# Exploring side chains in a minibinder for an SIS domain protein

The target was an SIS domain-containing protein from Eubacteriales.

Target sequence: MKKTDNYLYNYRESGDNRKDILHEREDDDMQRIIIERLSVLEKDVLNSIKNDVQDERADMTISAVARRNFVSQALLVKLAKKMGFSGYRDLLFYLRQAQTEKEAKKNPQGSVAGSSRSLIRNYSSVLHEQFNDFFQESRGTVISVFGIENSELVAEFIVRRIMERENGFMAYKGCMMKKKDHKDKKGLMIVVSETGETETSVEMIKTAGRSGCHTIVFTANERSRAAAEADLPVIIEEKSWEFSDSNMFVPYAITAFILLFETRGETIKNEEV

Starting binder sequence: GVEEIKYKLADDNVVVDIYPEDQDYVPVVVVNLKNPKWKEKFVYVILPMMKDDPESIDEVIEFLEKLKKELS

Backbone model:
């Protein structure tokens, strides 16, 4: 609904980000009128800045932009004020906001699917949909979250996030609640184990499965015993080009949970083709 | 009261199934008995599930103390 409304409005390159994005059409007309009053030099400089904001490596300080365009800093301040901004930094913020919205609509790499593939090695719309289904089927039952050592931090986060978001869930860390009468009822066990070879983690998955629970494991090891045992293995990428020497399992497992729990696989499925 | 306690050893941990009397649910808890603060950690984990039955919590602690001695 919200995304459909956004598509119906069709983004142009402008909009007043300071107040109300829903009035972009009116702001676009005002900006067009203001741009028509700019000198040829001012229009050329503005277009140069618009192009430069597409390059994250570009030095966008007022001194660097002035130098690149062979103009004074005073000219950049005047240009921004002619366009209705308080100064150069205000104009730059506006142009960055406009570019970010444009890229989000044209570049699906910033979508949930793109983010999930960088964090979850076995990501698919099917995996995401199954994750969401396990939570829906757990309404009115118990969700148990288990992790040892550093994975306890991930388990604690998961429990707290679940309890913040939804009244239909009862979530516990470090333990499991199983029912004596297991007929037609499903619980959910979430295990976090970086190696997937911790005997305790494997045992908790097995115990939950024998008790009729769905089982999810967050692990970096796709070939582990835990990954083989769980109903739904989520394989976390633990290395990043940006942090090549750091083990990223804990922060990535937390982020992967957020992505899976707070979005739906249907949206990702539409983007993946 | 507790009608039954089952356990299994895994790594340095004990996986404990607690069968309380008159309850639908069976708490399953992981305890590292080699940790000198194991009682404190156990209570922290179990209290949300068994806060209305402190006597049963004490029964499980007594069982785990005996088990720790046997495993020593």
């Amino acid at each position: 609904m919200k995304k459909t409304d956004n598509y119906l409005y069709n983004y142009r390159e402008s909009g007043d980000n300071r107040k109300d994005i829903l009035h972009e059409r009116e702001d676009d007309d005002m900006q067009r009128i203001i741009i028509e009053r700019l000198s040829v030099l001012e229009k050329d400089v503005l277009n140069s800045i618009k192009n430069d904001v597409q390059d994250e490596r570009a030095d966008m300080t007022i001194s660097a932009v002035a130098r690149r365009n062979f103009v004074s800093q005073a000219l950049l301040v005047k240009l921004a004020k002619k366009m209705g901004f308080s100064g150069y930094r205000d104009l730059l913020f506006y142009l960055r906001q406009a570019q970010t919205e444009k890229e989000a609509k044209k570049n699906p790499q910033g979508s949930v699917a793109g983010s999930s593939r960088s964090l979850i090695r076995n990501y698919s719309s099917v995996l995401h949909e199954q994750f969401n289904d396990f939570f829906q089927e757990s309404r009115g039952t118990v969700i148990s979250v288990f992790g040892i050592e550093n994975s306890e931090l991930v388990a604690e986060f998961i429990v707290r996030r679940i309890m913040e978001r939804e009244n239909g869930f009862m979530a516990y860390k470090g333990c499991m609640m199983k029912k004596k009468d297991h007929k037609d009822k499903k619980g959910l066990m979430i295990v976090v184990s970086e190696t997937g070879e911790t005997e305790t983690s494997v045992e908790m998955i097995k115990t939950a499965g024998r008790s009729g629970c769905h089982t999810i494991v967050f692990t970096a090891n796709e070939r582990s015993r835990a990954a083989a045992e769980a109903d739904l293995p989520v394989i976390i990428e633990e290395k990043s080009w940006e942090f090549s020497d750091s083990n990223m399992f804990v922060p990535y497992a937390i982020t992967a949970f957020i992505l899976l729990f707070e979005t739906r696989g249907e949206t990702i499925k539409n983007e993946e083709v | 009261g507790v009608e039954e306690i089952k356990y299994k050893l895994a790594d340095d941990n004990v996986v404990v199934d607690i069968y309380p009397e008159d309850q639908d649910y069976v708490p399953v808890v992981v305890v590292n008995l080699k940790n000198p603060k194991w009682k404190e950690k156990f209570v922290y984990v179990i209290l949300p599930m068994m806060k209305d039955d402190p006597e049963s919590i004490d029964e499980v602690i007594e069982f785990l103390e005996k088990l720790k001695k046997e495993l020593s």

All structures and outcomes here are computed predictions, and none was tested in the laboratory.

## 1. Leucine in place of Asp11

When leucine went into the binder in place of Asp11, predicted affinity fell. This loop aspartate had hydrogen-bonded to the backbone of target Glu199 and Thr200, which a leucine side chain cannot do. The variant could not be placed reliably on the target, and the starting design remained the reference, the best design so far.

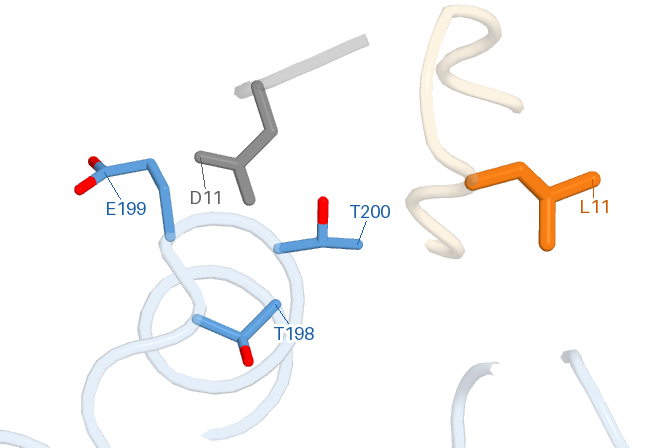
Leucine (orange) in place of Asp11 (gray), overlaid on the earlier pose, with target Thr198, Glu199 and Thr200 in blue. Each close-up shows one of several predicted models, with close polar atoms joined by dashes; the description keeps to bonds found in a majority of the models.

## 2. Tryptophan in place of Glu3, asparagine in place of Lys8, glutamine in place of Val26

With these three substitutions present, modelled binding appeared diminished. Binder Glu3 and Lys8 had formed salt bridges with target Lys180 and Glu203, respectively, while binder Val26 lay against target Lys178 and Lys180. Losing the charge pairs may have hurt, but the pose was uncertain and no substitution was isolated. All three were dropped.

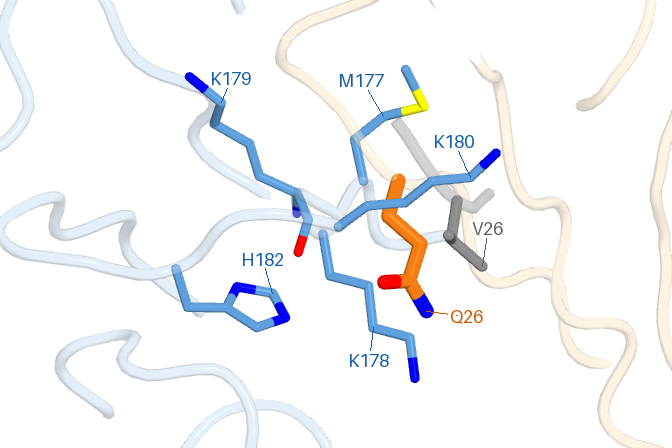
Glutamine in place of Val26, overlaid on the earlier pose near target Lys178 and Lys180.

## 3. Isoleucine in place of Asn13

Isoleucine in place of Asn13 was predicted to leave the binder holding less tightly. The asparagine, on the second strand, had hydrogen-bonded to target Thr200. Isoleucine has no polar group to offer there, a plausible cause, although no dependable structure emerged. Asn13 stayed.

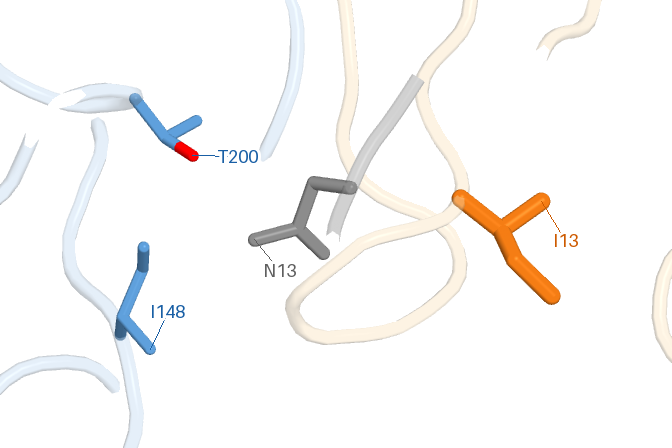
Isoleucine in place of Asn13, overlaid on the earlier pose beside target Ile148 and Thr200.

## 4. Glutamate in place of Tyr44

Glutamate in place of Tyr44, when introduced into the reference, shifted predicted binding favorably. The tyrosine, on the binder's helix, had only grazed target Glu156 and Lys173. The glutamate sat near another negative charge, target Glu152, so its own contacts did not explain the gain.

The wider interface changed, however. The binder's third strand shifted its backbone pairing by one residue: Val26 now paired with target Met177, and Val28 with target Cys175. Binder Glu3, Pro20 and Gln23 engaged target Lys179, while Ala10 and Asn13 lost hydrogen bonds to target Thr200, and Asp17 lost its salt bridge to target Lys178. This variant became the reference.

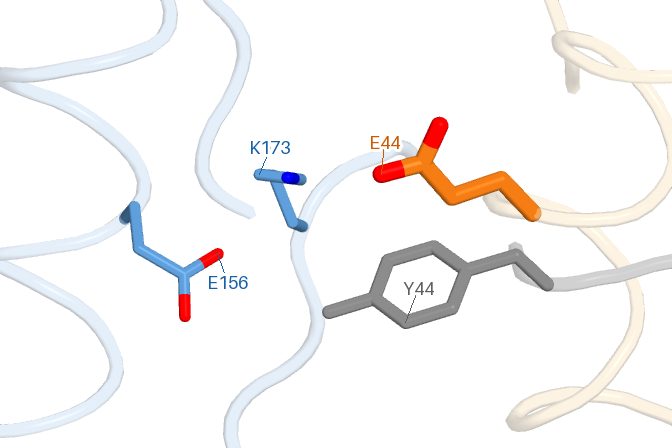
Glutamate in place of Tyr44, with target Glu156 and Lys173.

## 5. Aspartate in place of both Tyr19 and Gln23, tyrosine in place of Val26

When these three went into the binder, computed affinity fell sharply. All the original residues had met target Lys179: Tyr19 lightly, Gln23 through a backbone hydrogen bond, and Val26 by packing. With no trustworthy pose, the loss could not be assigned to any one substitution. The reference stood.

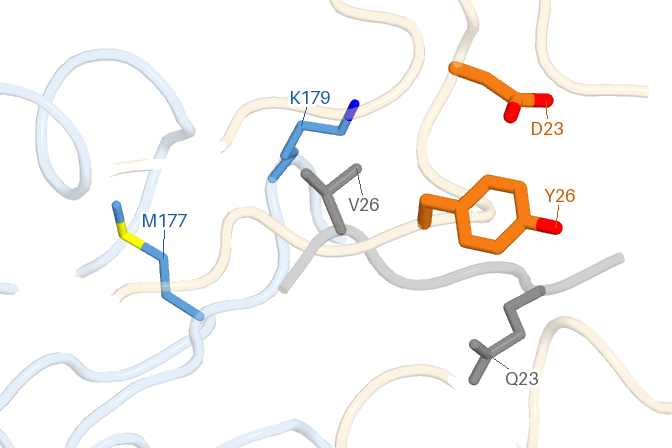
Tyrosine in place of Val26 and aspartate in place of Gln23, with target Met177 and Lys179.

## 6. Tyrosine in place of Pro27

With tyrosine in place of Pro27, predicted binding appeared essentially unaffected. Both side chains rested on target Met176 from the third strand, suggesting that the larger ring added little. Binder Val26 lost its packing against target Met177, as did binder Met49 against target Gly174. The substitution was not carried forward.

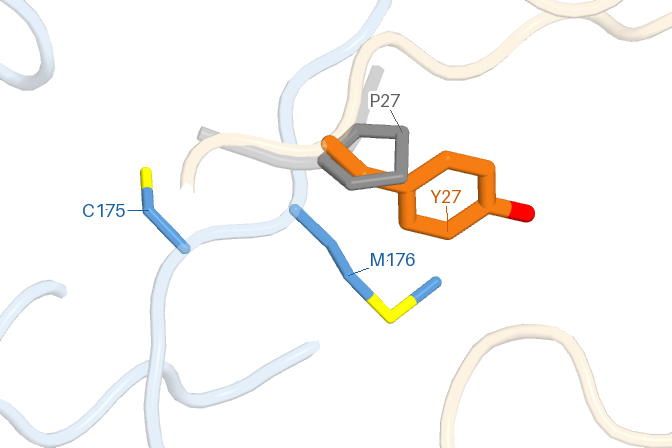
Tyrosine in place of Pro27, beside target Cys175 and Met176.

## 7. Aspartate in place of Tyr19, glutamine in place of Asp24, serine in place of Val28

This trio was predicted to leave the binder holding far less tightly, and it was discarded. Binder Tyr19 had brushed target Lys179, and binder Asp24 had paired with that lysine's backbone. Binder Val28 had nestled against target Cys175 and Met204, a nonpolar patch probably ill suited to a small, polar serine. The complex was too uncertain to tell which change mattered.

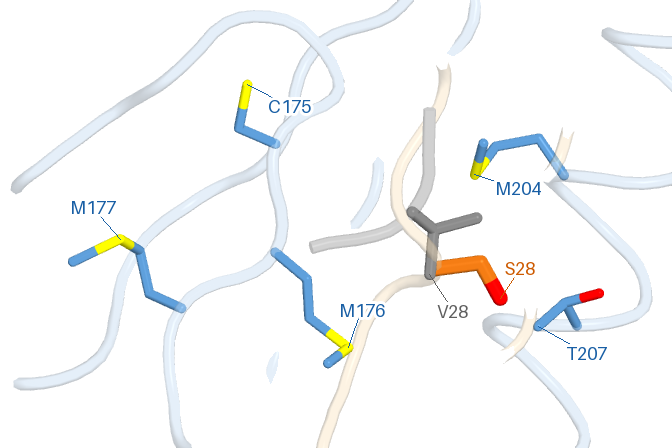
Serine in place of Val28, near target Cys175, Met177 and Met204.

## 8. Tyrosine in place of Asp17

Tyrosine in place of Asp17, once in the reference, moved computed binding in a favorable direction. The second-strand aspartate had no lasting target contact in the reference. Tyrosine reached target Met177 and hydrogen-bonded to target Glu203 and Thr207. A nonpolar ring tipped with a hydroxyl seemed well matched to this mixed surface, and the variant became the reference.

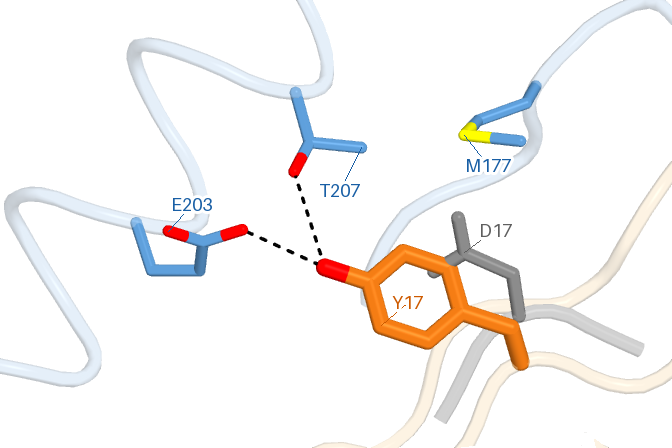
Tyrosine in place of Asp17, with target Met177, Glu203 and Thr207.

## 9. Leucine in place of Pro48

When leucine took the place of Pro48, predicted affinity dropped steeply. The proline, in the binder's helix, had leaned against target Tyr172, and the variant had no convincing bound arrangement. Since leucine is also nonpolar, proline's compact ring or its effect on helix shape probably mattered. Pro48 was kept.

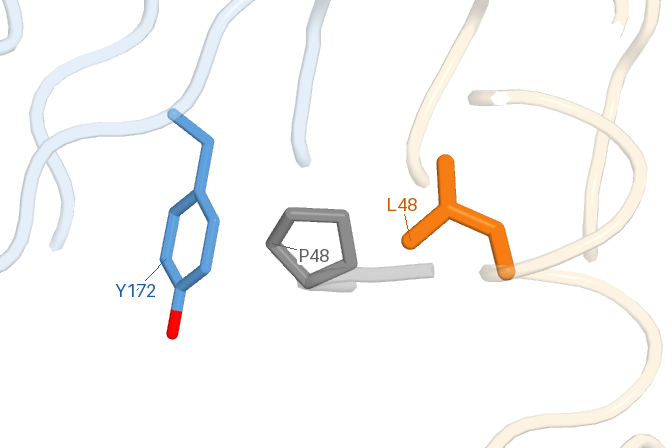
Leucine in place of Pro48, overlaid on the earlier pose beside target Tyr172.

## 10. Proline in place of Asp24

With proline in place of Asp24, modelled binding appeared greatly diminished. This loop residue had shared a backbone hydrogen bond with target Lys179. Proline lacks an amide hydrogen and restricts the backbone, either of which could have spoiled that pairing. The pose was unresolved, and the reference stayed.

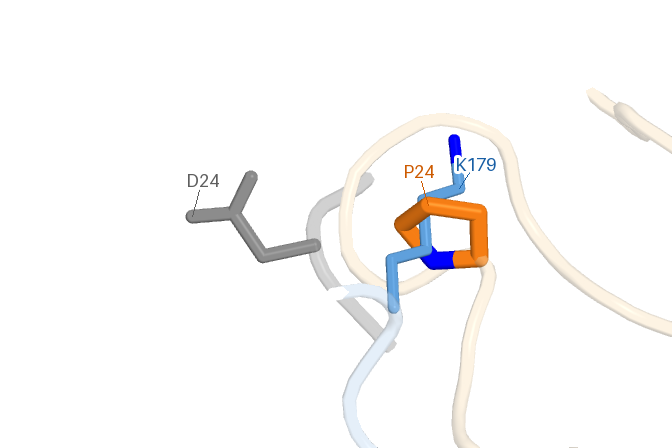
Proline in place of Asp24, overlaid on the earlier pose next to target Lys179.

## 11. Proline in place of Asp11, leucine in place of Val28, aspartate in place of Glu44

Together, these substitutions left the binder with a much looser predicted grip. Binder Asp11 had touched target Glu199, Val28 had fitted against target Cys175, Met177 and Met204, and Glu44 had sat near target Glu152. A stiffened loop or a crowded strand could have been responsible, but there was no reliable structure to distinguish them. None was kept.

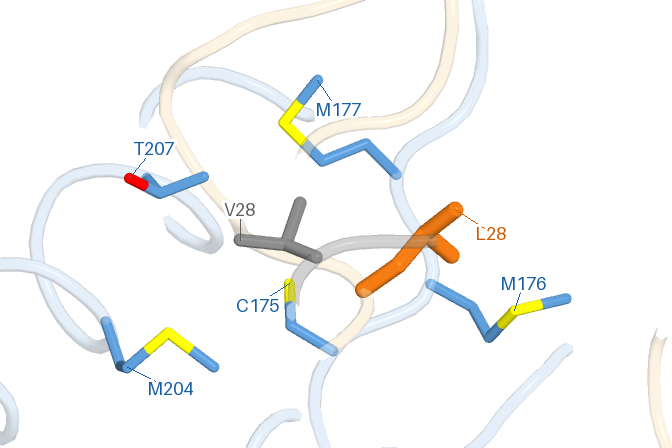
Leucine in place of Val28, overlaid on the earlier pose among target Cys175, Met177 and Met204.

## 12. Aspartate in place of Gln23

Aspartate in place of Gln23, added alone to the reference, shifted predicted binding favorably. The loop kept its backbone hydrogen bond to target Lys179, and binder Tyr19 gained packing against target Met177. A negative charge may have suited this lysine-rich stretch of the target, though no new salt bridge appeared. This became the reference.

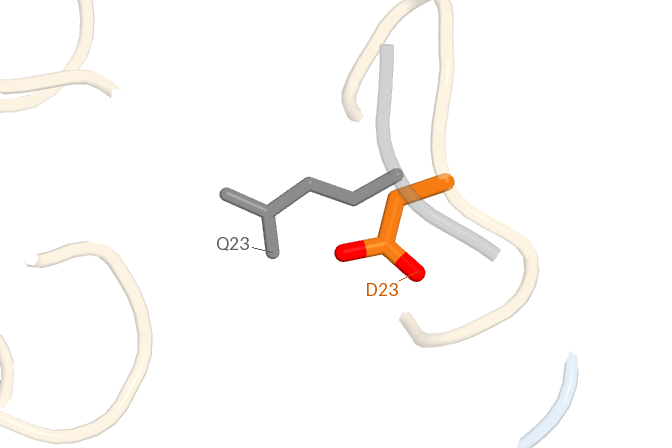
Aspartate in place of Gln23, with no target residue near enough to be drawn.

## 13. Lysine in place of Val26

When lysine went in at the place of Val26, computed affinity fell heavily. Backbone pairing and packing with target Met177 survived, but packing against target Lys179 disappeared, perhaps through repulsion between positive charges. Binder Tyr25 also replaced Tyr19 against target Met177. The lysine was dropped.

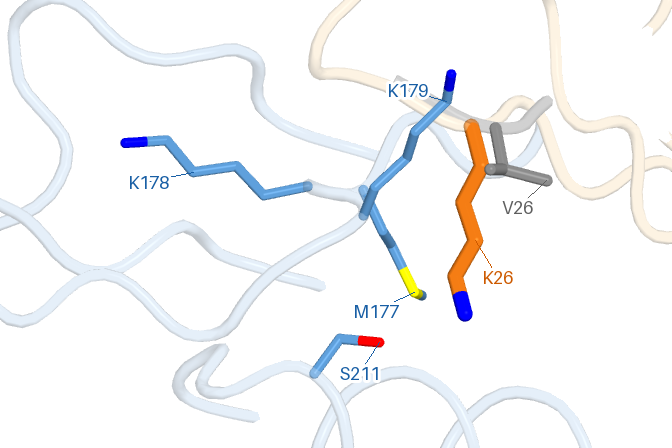
Lysine in place of Val26, with target Met177, Lys178, Lys179 and Ser211.

## 14. Tyrosine in place of both Val26 and Pro27, asparagine in place of Val45

In the presence of these three, predicted binding appeared enhanced, and the variant became the reference. Binder Tyr26 kept valine's contacts, added packing against target Lys178 and Thr207, and hydrogen-bonded to target Ser211. Binder Tyr27 stayed on target Met176. On the binder's helix, Asn45 only skimmed target Glu152 and Lys173, where valine had packed against the lysine, and Pro48 lost contact with target Tyr172.

Tyr26 was a plausible contributor, but was not isolated. Two substitutions from variant 5 had now appeared in improved designs, casting suspicion on the third, aspartate in place of Tyr19, although the surrounding sequence differed.

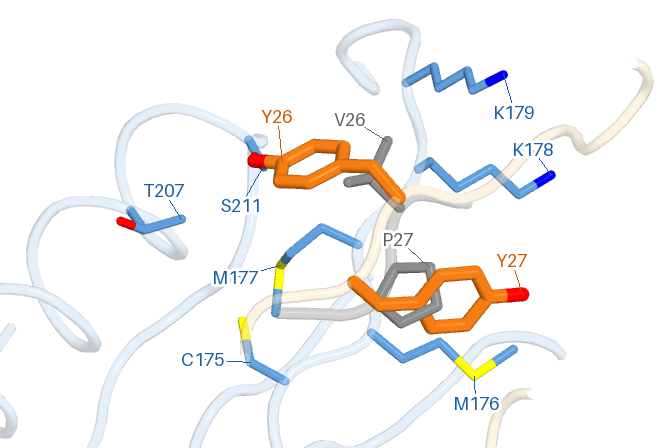
Tyrosines in place of Val26 and Pro27, with target Met176, Met177, Lys178, Thr207 and Ser211.

## 15. Isoleucine in place of Val15, glutamine in place of Tyr26, valine in place of Asn45

These three were predicted to leave the binder holding more tightly, and all were kept. On the second strand, Val15 had scarcely reached target Thr200 and Glu203, whereas the longer isoleucine packed against both. Binder Gln26 retained contact with target Met177 and Lys179 but gave up tyrosine's extra contacts, and the restored Val45 only brushed target Lys173 and Gly174.

Binder Ala10 and Asp11 regained hydrogen bonds to target Thr200 and Glu199, while binder Glu3 and Tyr19 lost contacts with target Lys179. A closer fit around target Thr200 may have outweighed those losses, though no single substitution could be credited.

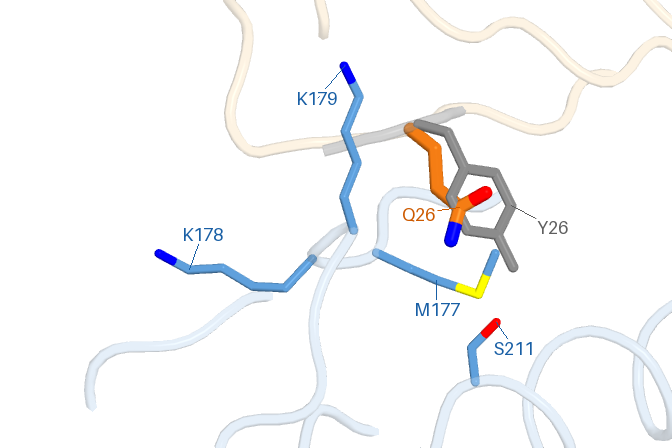
Glutamine in place of Tyr26, with the old binder overlaid on the new pose, near target Met177, Lys179 and Ser211.

## What this target wants from a binder

Variant 15 was the best overall, with far better predicted binding than the start and a confidently modelled interface. It differed from the starting binder by Ile15, Tyr17, Asp23, Gln26, Tyr27 and Glu44.

Final binder sequence: GVEEIKYKLADDNVIVYIYPEDDDYQYVVVVNLKNPKWKEKFVEVILPMMKDDPESIDEVIEFLEKLKKELS

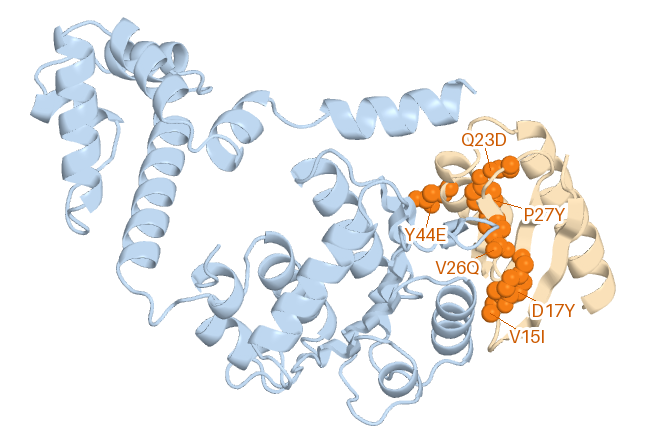
The final complex, with the target pale blue, the binder pale orange and side chains that differ from the start as orange spheres.

The predictions favored a binder that paired its backbone with the target's strand and adjoining loop: binder positions 24, 26 and 28 met target Lys179, Met177 and Cys175. Nonpolar packing surrounded this pairing. Binder Val28 and Val30 covered target Met204, binder Tyr25, Tyr27 and Met49 lay against target Met176, and binder Pro48 met target Tyr172.

Along the target helix from Glu199 to Thr207, the predictions favored mixed chemistry in the binder: small hydrogen-bonding residues at 11 and 13, and a tyrosine at 17 that could both pack and hydrogen-bond. The best design also had a salt bridge from Lys8 and packing from Ile15 there. Acidic residues were favored at binder positions 23 and 44, for less clear reasons.

Binder position 26 accommodated valine, tyrosine or glutamine, but fared poorly with lysine. The predictions also argued against leucine at 11 or 48, isoleucine at 13 and proline at 24. Replacing binder Tyr19 or Val28 looked risky too, though that evidence came only from combined substitutions.